# Editing a nanobody against a Knr4/Smi1-like protein

The target is a Knr4/Smi1-like domain-containing protein from Bacillota.

Target sequence: MVIDMNNISWKRVKPLQNSIEEFEKEQGLTIPNVLKELIQLHNGGRPSPNIFSTLSGKEVEMKALLSYNKQDIENIYKVIGYFKEQFNGKLLPFATEPSGDYFCLNLNNLSIVYWEHETNEISEVAKYGDSAYASFGLRNDES

Starting nanobody, numbered sequentially along the chain: DVQLQASGGGSVQAGGSLRLSCVASQNISSFPGVGWYRQVPGSQRERVALIILGLPYYAGSVEGRFTISRDNAKNSIYLQMNNLKPEDSAVYYCRAFSGGDYWGQGTQVTVSS

This is the structural model for those sequences.
Amino acid sequence: MVIDMNNISWKRVKPLQNSIEEFEKEQGLTIPNVLKELIQLHNGGRPSPNIFSTLSGKEVEMKALLSYNKQDIENIYKVIGYFKEQFNGKLLPFATEPSGDYFCLNLNNLSIVYWEHETNEISEVAKYGDSAYASFGLRNDES
Amino acid sequence: DVQLQASGGGSVQAGGSLRLSCVASQNISSFPGVGWYRQVPGSQRERVALIILGLPYYAGSVEGRFTISRDNAKNSIYLQMNNLKPEDSAVYYCRAFSGGDYWGQGTQVTVSS
């Protein structure tokens, strides 16, 4: 068995039936390259392991990547409108959390942030370029 | 101001079913979140089932047994509870939130072995 080099096995992946470009056109948004490959390869997937550590040592749990297929239950089209309205298009949700919170990308700096549905507050999970960033399955740049 | 009225609780034997209802005094179809919580005396109120931005979320202890739903035309939120266990005994509260936080008065569920 070949082990994925980033140590994440993505289960229940839903092959794309709608293009990422279709989403971008409809929503007036550009999906960052750090996320596009993950969507193309693992759309709607559930990570194993599903518990991730931040640099501060806090553990966070990811349920599933949001699907770009309109007919899928956990699809980004259902949720994107709230984030566009509330955060002026600056936050892109990309994964669900089991209690109803969301993982998002800050579109200005590519940081991974966490939206808490109880408080409507945003907290930083990992900065672009930090060692914890790639552990979430997103590409991390090197100079 | 939104008022929520919870109902449908009662006493049932283990393995039984109940359906809880929560009716809102105003249209809440645009609210980002609705759900059900439960509380046993002396403990913090815990999440049971939510609909957040149209997606359902369940506590692990109830997944596969409980189903949350909503009927926007009736301004109502429902919790179907199947295969009830004694540890499901609690006061169940419905909730709706949209910047503000609105709670129902609670409805008692008692499950006997």

All structures and binding changes here are computer predictions, with nothing measured at the bench.

## p.Ile52Thr

Does p.Ile52Thr weaken or strengthen binding to the target?

Prediction: It strengthens binding.

The starting nanobody has no reliable placement on the target. With threonine in CDR2 it gains one: Thr52 hydrogen-bonds to the backbone of target Gly100, rests against Gly100 and His117, and bonds through its own backbone to target Tyr102. Threonine keeps isoleucine's branched shape but adds a hydroxyl, which probably suits this exposed backbone. This candidate becomes the parent sequence, the basis for further edits and comparisons.

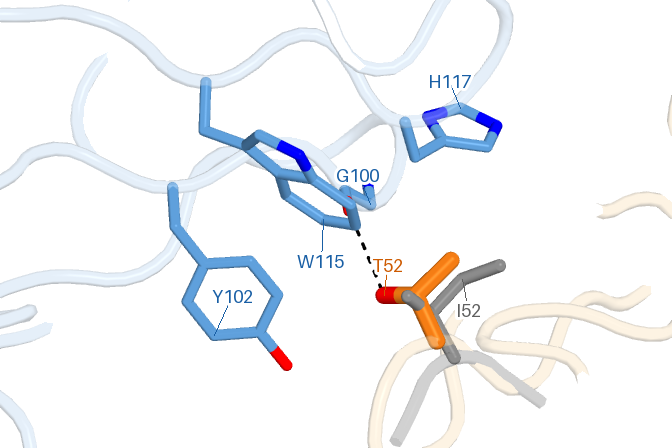
The p.Ile52Thr site, with the old side chain gray, the new one orange, and target Gly100, Tyr102, Trp115 and His117 blue. Here and below, any dashes link polar atoms that lie close in one sampled model; the description keeps to bonds found in a majority of the models.

## p.Leu50Asp

Does p.Leu50Asp help or harm the nanobody's binding?

Prediction: It harms binding badly.

Leu50, in CDR2, lies against His117 in a target loop. With aspartate, the binding mode becomes uncertain. A shorter, charged side chain likely covers the histidine ring poorly and is costly to withdraw from water. Leu50 stays.

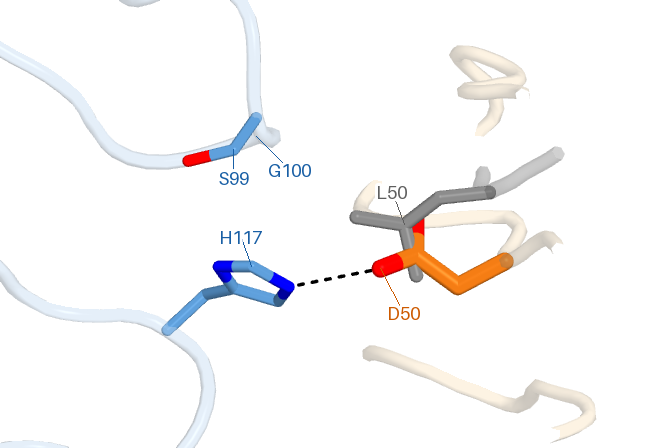
The p.Leu50Asp edit beside target Ser99, Gly100 and His117.

## p.Leu53His and p.Arg95Gly

If we introduce p.Leu53His and p.Arg95Gly, does binding go down?

Prediction: Yes, it drops sharply.

Leu53 in CDR2 meets a hydrophobic patch of target Val79, Tyr82, Phe83, Tyr102 and Trp115, while Arg95 in CDR3 forms a salt bridge with target Glu118. The candidate has no dependable pose. Histidine brings a polar ring to the patch and glycine removes the charge pairing, so either could be responsible. Neither is kept.

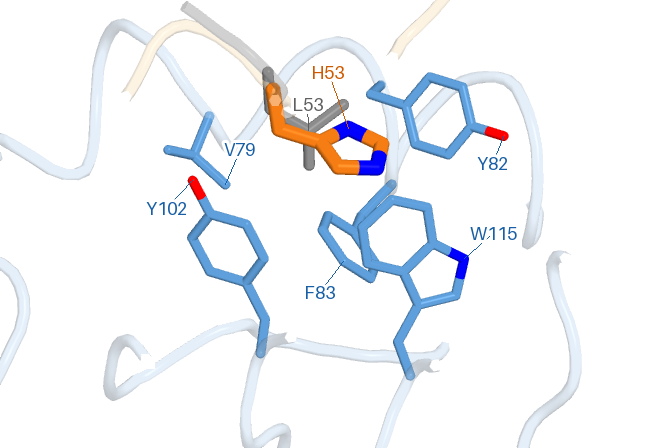
The p.Leu53His edit, overlaid on the parent's pose, with target Val79, Tyr82, Phe83, Tyr102 and Trp115.

## p.Leu55Glu and p.Tyr57Leu

Does the candidate with p.Leu55Glu and p.Tyr57Leu outperform the parent sequence in binding?

Prediction: No, it underperforms.

Both positions are in CDR2. Leu55 nestles against target Glu74, Lys78, Val79 and Tyr102; Tyr57 covers target Thr96, Pro98 and Gly100 and hydrogen-bonds to Tyr102. The new complex cannot be modelled with confidence. Glutamate may be unwelcome beside Glu74, and leucine lacks tyrosine's hydroxyl. Both edits are dropped.

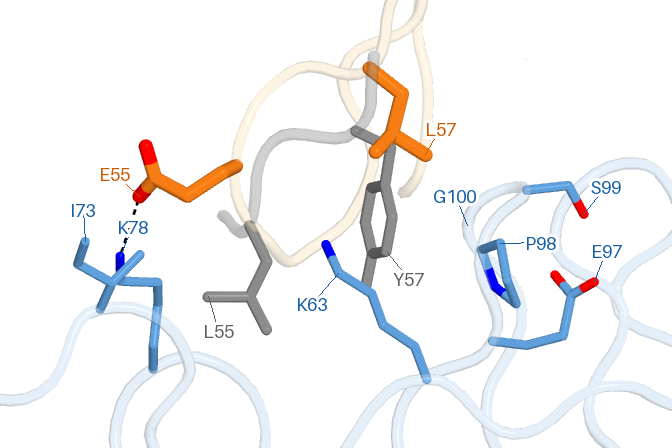
The p.Leu55Glu and p.Tyr57Leu edits near target Ile73, Lys78, Pro98 and Gly100.

## p.Thr52Ala

What is the verdict on p.Thr52Ala: tighter, looser or the same binding?

Prediction: Looser.

Alanine cannot make Thr52's side-chain hydrogen bond to target Gly100, and the pose becomes doubtful. Since neither isoleucine nor alanine yields a settled complex, the hydroxyl appears to matter, beyond any effect of size. Thr52 remains.

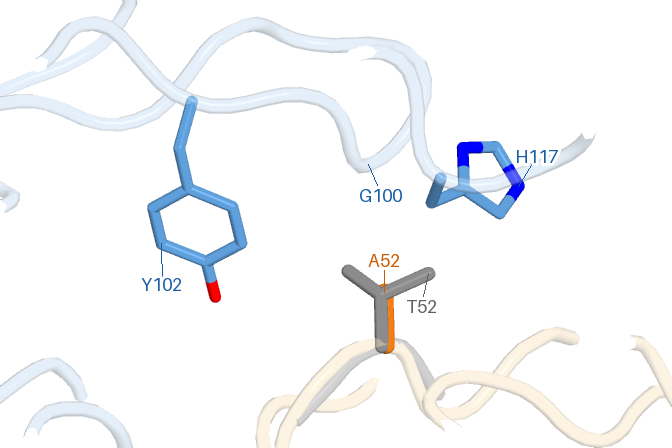
The p.Thr52Ala edit with target Gly100, Tyr102 and His117.

## p.Pro32Gly and p.Tyr57Ala

Do p.Pro32Gly and p.Tyr57Ala together weaken or strengthen binding?

Prediction: They weaken it greatly.

Pro32 in CDR1 sits against target Tyr82 and Trp115, and Tyr57 supplies both packing and its bond to target Tyr102. No clear arrangement emerges without them. Glycine may loosen the loop, while alanine gives up a ring and a hydroxyl; the two effects cannot be separated. The parent sequence stands.

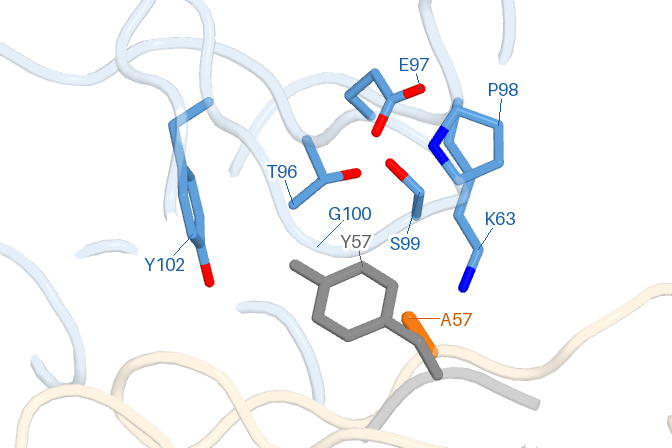
The p.Tyr57Ala edit near target Thr96, Pro98, Gly100 and Tyr102.

## p.Leu55Thr and p.Tyr57Lys

Does combining p.Leu55Thr with p.Tyr57Lys help or harm binding?

Prediction: It does severe harm.

This candidate cannot be placed reliably. Threonine offers less hydrophobic surface than leucine to target Val79 and Tyr102, and flexible, charged lysine may be a poor substitute for a flat ring over target Pro98 and Gly100. Neither edit goes forward.

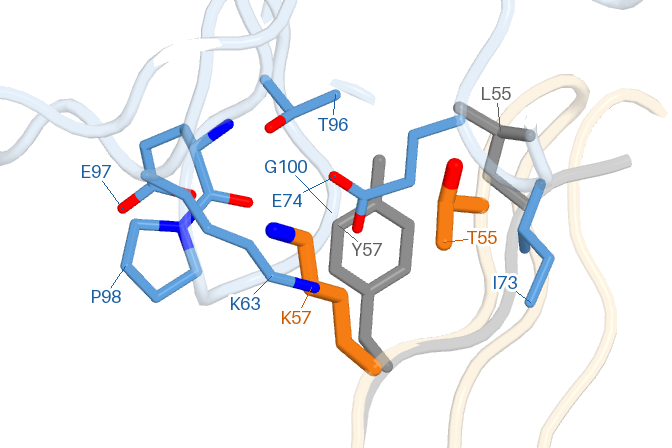
The p.Leu55Thr and p.Tyr57Lys edits, superimposed on the parent's pose, near target Glu74, Thr96, Pro98 and Gly100.

## p.Leu55Thr and p.Gly99Asn

Suppose we make p.Leu55Thr and p.Gly99Asn. Does binding fall?

Prediction: Yes, it falls.

Gly99 in the binder's CDR3 only grazes target Glu118, whereas Leu55 is well surrounded. The pose turns uncertain even with Tyr57 intact. Lost leucine packing is a plausible cause, though asparagine could also restrict the loop's shape. The pair is set aside.

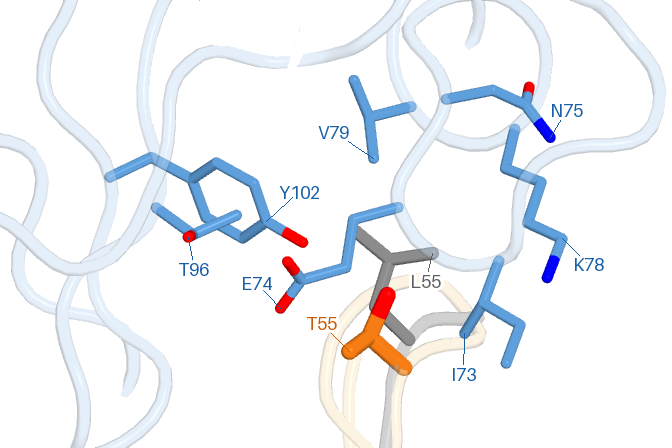
The p.Leu55Thr edit among target Glu74, Lys78, Val79 and Tyr102.

## p.Leu53Tyr and p.Phe97Tyr

Is it fair to say that p.Leu53Tyr with p.Phe97Tyr binds better than the parent sequence?

Prediction: No, it binds far worse.

Phe97 in CDR3 leans on target His117, and Leu53 occupies the hydrophobic patch. With two tyrosines, no trustworthy pose remains. A larger ring at 53 may crowd target Tyr82 and Phe83, but the added hydroxyl at 97 could also contribute. Both are discarded.

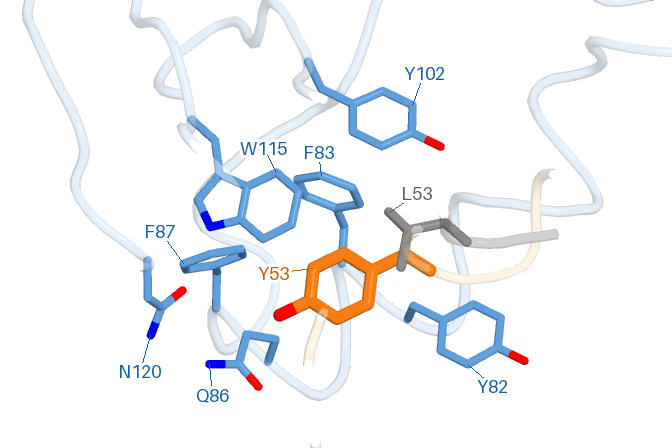
The p.Leu53Tyr edit with target Tyr82, Phe83, Tyr102 and Trp115.

## p.Leu53Asp and p.Tyr57Ser

With p.Leu53Asp and p.Tyr57Ser, is binding tighter, looser or unchanged?

Prediction: Much looser.

The nanobody's position is left unresolved. Aspartate would put a charge among the target's aromatic rings, and serine is probably too short to reproduce Tyr57's bond to target Tyr102. Either could explain the loss, and neither is retained.

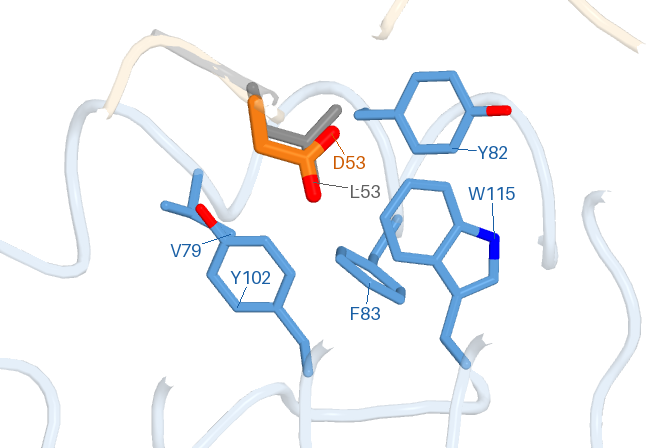
The p.Leu53Asp edit, laid over the parent's pose, with target Val79, Tyr82, Phe83, Tyr102 and Trp115.

## p.Leu55Tyr and p.Gly99Asn

Does pairing p.Leu55Tyr with p.Gly99Asn weaken or strengthen binding?

Prediction: It weakens binding markedly.

No convincing complex forms. Tyrosine may be too bulky for leucine's place between target Lys78, Val79 and Tyr102. The earlier candidate with Asn99 and Thr55 loses less, which points toward the tyrosine, although asparagine's own share is unknown. The parent sequence is unchanged.

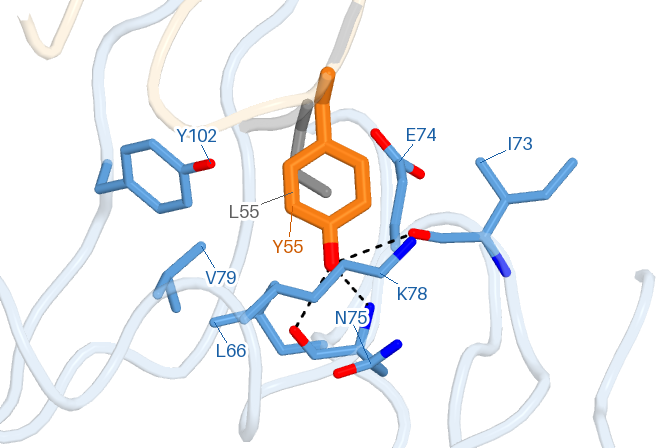
The p.Leu55Tyr edit beside target Glu74, Lys78, Val79 and Tyr102.

## p.Leu53Phe and p.Phe97Glu

Do p.Leu53Phe and p.Phe97Glu help or harm binding?

Prediction: They harm it.

The pose is again unreliable. Phenylalanine preserves hydrophobicity at 53 but adds bulk. Glutamate at 97 replaces the ring touching target His117 and may be repelled by neighboring Glu118. The cause could lie at either position, and both edits are left behind.

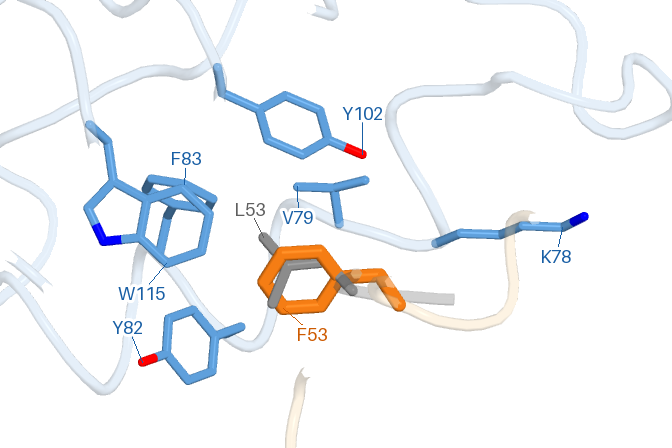
The p.Leu53Phe edit among target Val79, Tyr82, Phe83, Tyr102 and Trp115.

## p.Leu50Arg

If we put in p.Leu50Arg, does binding go down?

Prediction: Yes, steeply.

Leucine's contact with target His117 gives way to an uncertain pose, even though an acidic target residue, Glu118, lies nearby. Both charges have now fared poorly at 50, suggesting that it needs a neutral, hydrophobic side chain. Leucine is retained.

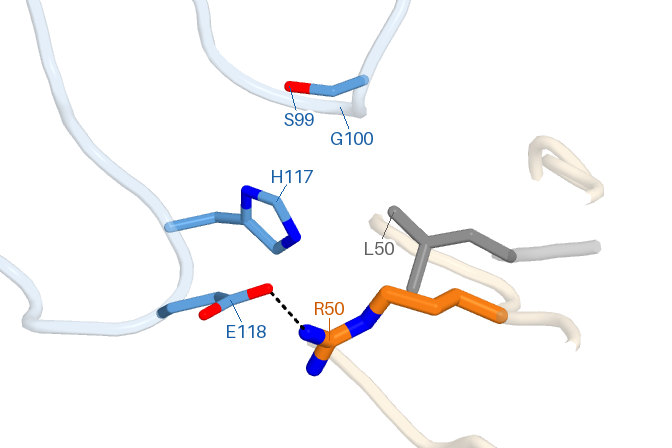
The p.Leu50Arg edit near target Ser99, Gly100, His117 and Glu118.

## p.Leu53Ala

Does the p.Leu53Ala candidate outperform the parent sequence in binding?

Prediction: Yes, by a wide margin.

Alanine keeps leucine's contacts with target Tyr82, Phe83 and Tyr102 but no longer reaches Val79 or Trp115. Binder Tyr57 also loses touch with target Pro98. Lost contacts do not explain a gain; perhaps leucine is too large and a methyl group lets CDR2 sit more comfortably. That fits the losses with histidine, tyrosine, aspartate and phenylalanine, all larger than alanine, though each came with a second edit. This candidate becomes the parent sequence.

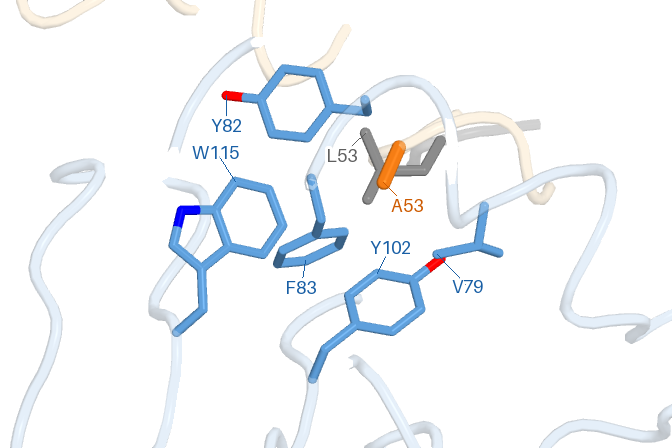
The p.Leu53Ala edit with target Val79, Tyr82, Phe83, Tyr102 and Trp115.

## p.Thr52Leu

How does p.Thr52Leu leave binding: tighter, looser or the same?

Prediction: Far looser.

Leucine has no hydroxyl for the backbone of target Gly100, adds bulk beside His117, and leaves the pose in doubt. Isoleucine, alanine and leucine all trail threonine, which supports a specific need for that hydrogen bond. Threonine stays.

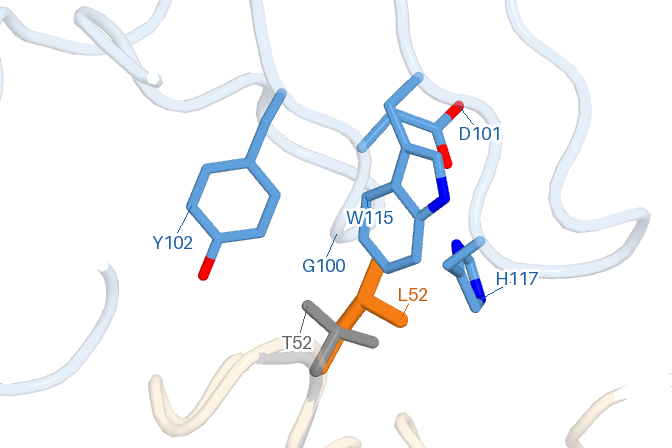
The p.Thr52Leu edit, overlaid on the parent's pose, near target Gly100, Tyr102, Trp115 and His117.

## p.Leu55Arg

Does p.Leu55Arg weaken or strengthen binding?

Prediction: It weakens binding substantially.

Arginine might in principle pair with target Glu74, but no credible pose results. Leu55 probably suits the nonpolar surfaces of target Val79, Tyr102 and the Lys78 side chain better than a long, charged residue does. This single edit shows that position 55 matters by itself, and leucine is kept.

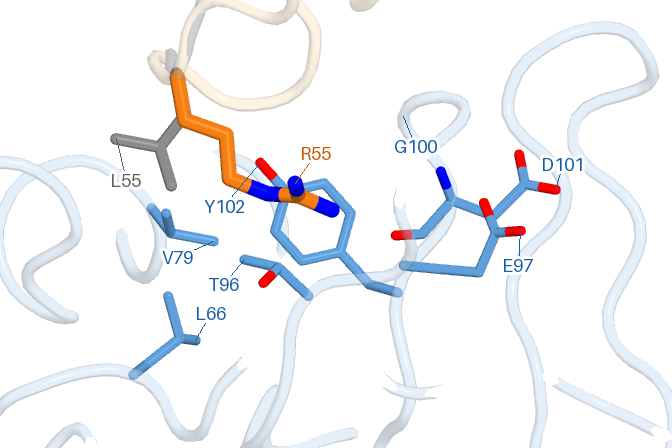
The p.Leu55Arg edit, superimposed on the parent's pose, near target Leu66, Val79, Glu97 and Tyr102.

## p.Ser30Phe and p.Phe97Ile

Do p.Ser30Phe and p.Phe97Ile help or harm binding?

Prediction: They help.

In CDR1, Ser30 only brushes target Tyr82 and Gln86, whereas Phe30 rests against Glu85 on that helix. Ile97 retains the contacts that Phe97 makes in the parent sequence, with target His117 and Glu118. Binder Pro32 trades target Tyr82 for His117, and Thr52 now also touches Trp115. The gain may reflect the new helix contact, a closer fit around His117, or both, so neither edit can be credited alone. Both are carried forward.

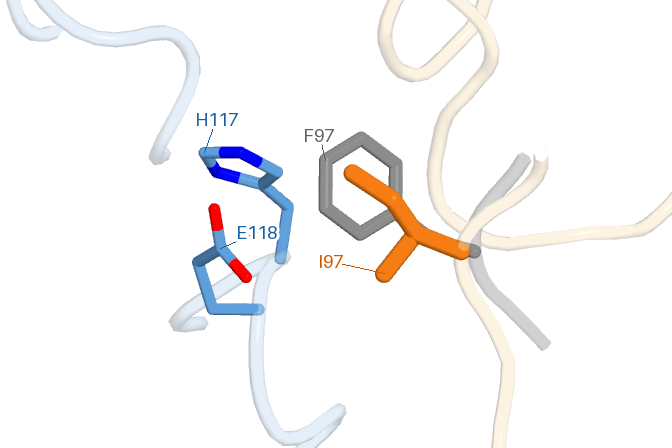
The p.Phe97Ile edit beside target His117 and Glu118.

## What the predictions favor

The best design overall combines p.Ser30Phe, p.Ile52Thr, p.Leu53Ala and p.Phe97Ile. It has a confidently modelled interface and is predicted to bind far better than the starting nanobody.

Final sequence: DVQLQASGGGSVQAGGSLRLSCVASQNISFFPGVGWYRQVPGSQRERVALITAGLPYYAGSVEGRFTISRDNAKNSIYLQMNNLKPEDSAVYYCRAISGGDYWGQGTQVTVSS

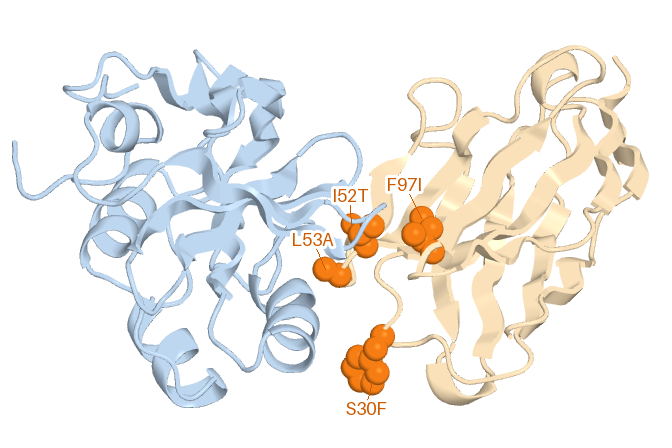
The whole final complex, with the target pale blue, the binder pale orange and the changed side chains as orange spheres.

The predictions favor an interface centered on CDR2. Position 52 wants threonine, bonding to the target's Gly100 backbone. Position 53 does best with a small nonpolar side chain against target Tyr82, Phe83 and Tyr102. Leucine suits position 50, against target His117, and position 55, against Lys78, Val79 and Tyr102. Tyr57 bonds to target Tyr102 and looks worth keeping, although it is never edited alone.

Around this core, binder Pro32 meets target Trp115, His117 and Asn120, Arg95 pairs with Glu118, and the unedited framework residue Arg47 bonds to the backbone of Ser99. Hydrophobic Phe30 and Ile97 are favored as a pair.

The predictions argue against charges at 50, arginine at 55 and purely nonpolar side chains at 52. Less directly, they also discourage bulk or charge at 53 and the other replacements tried at 55. This target appears to reward a precise fit more than extra contact.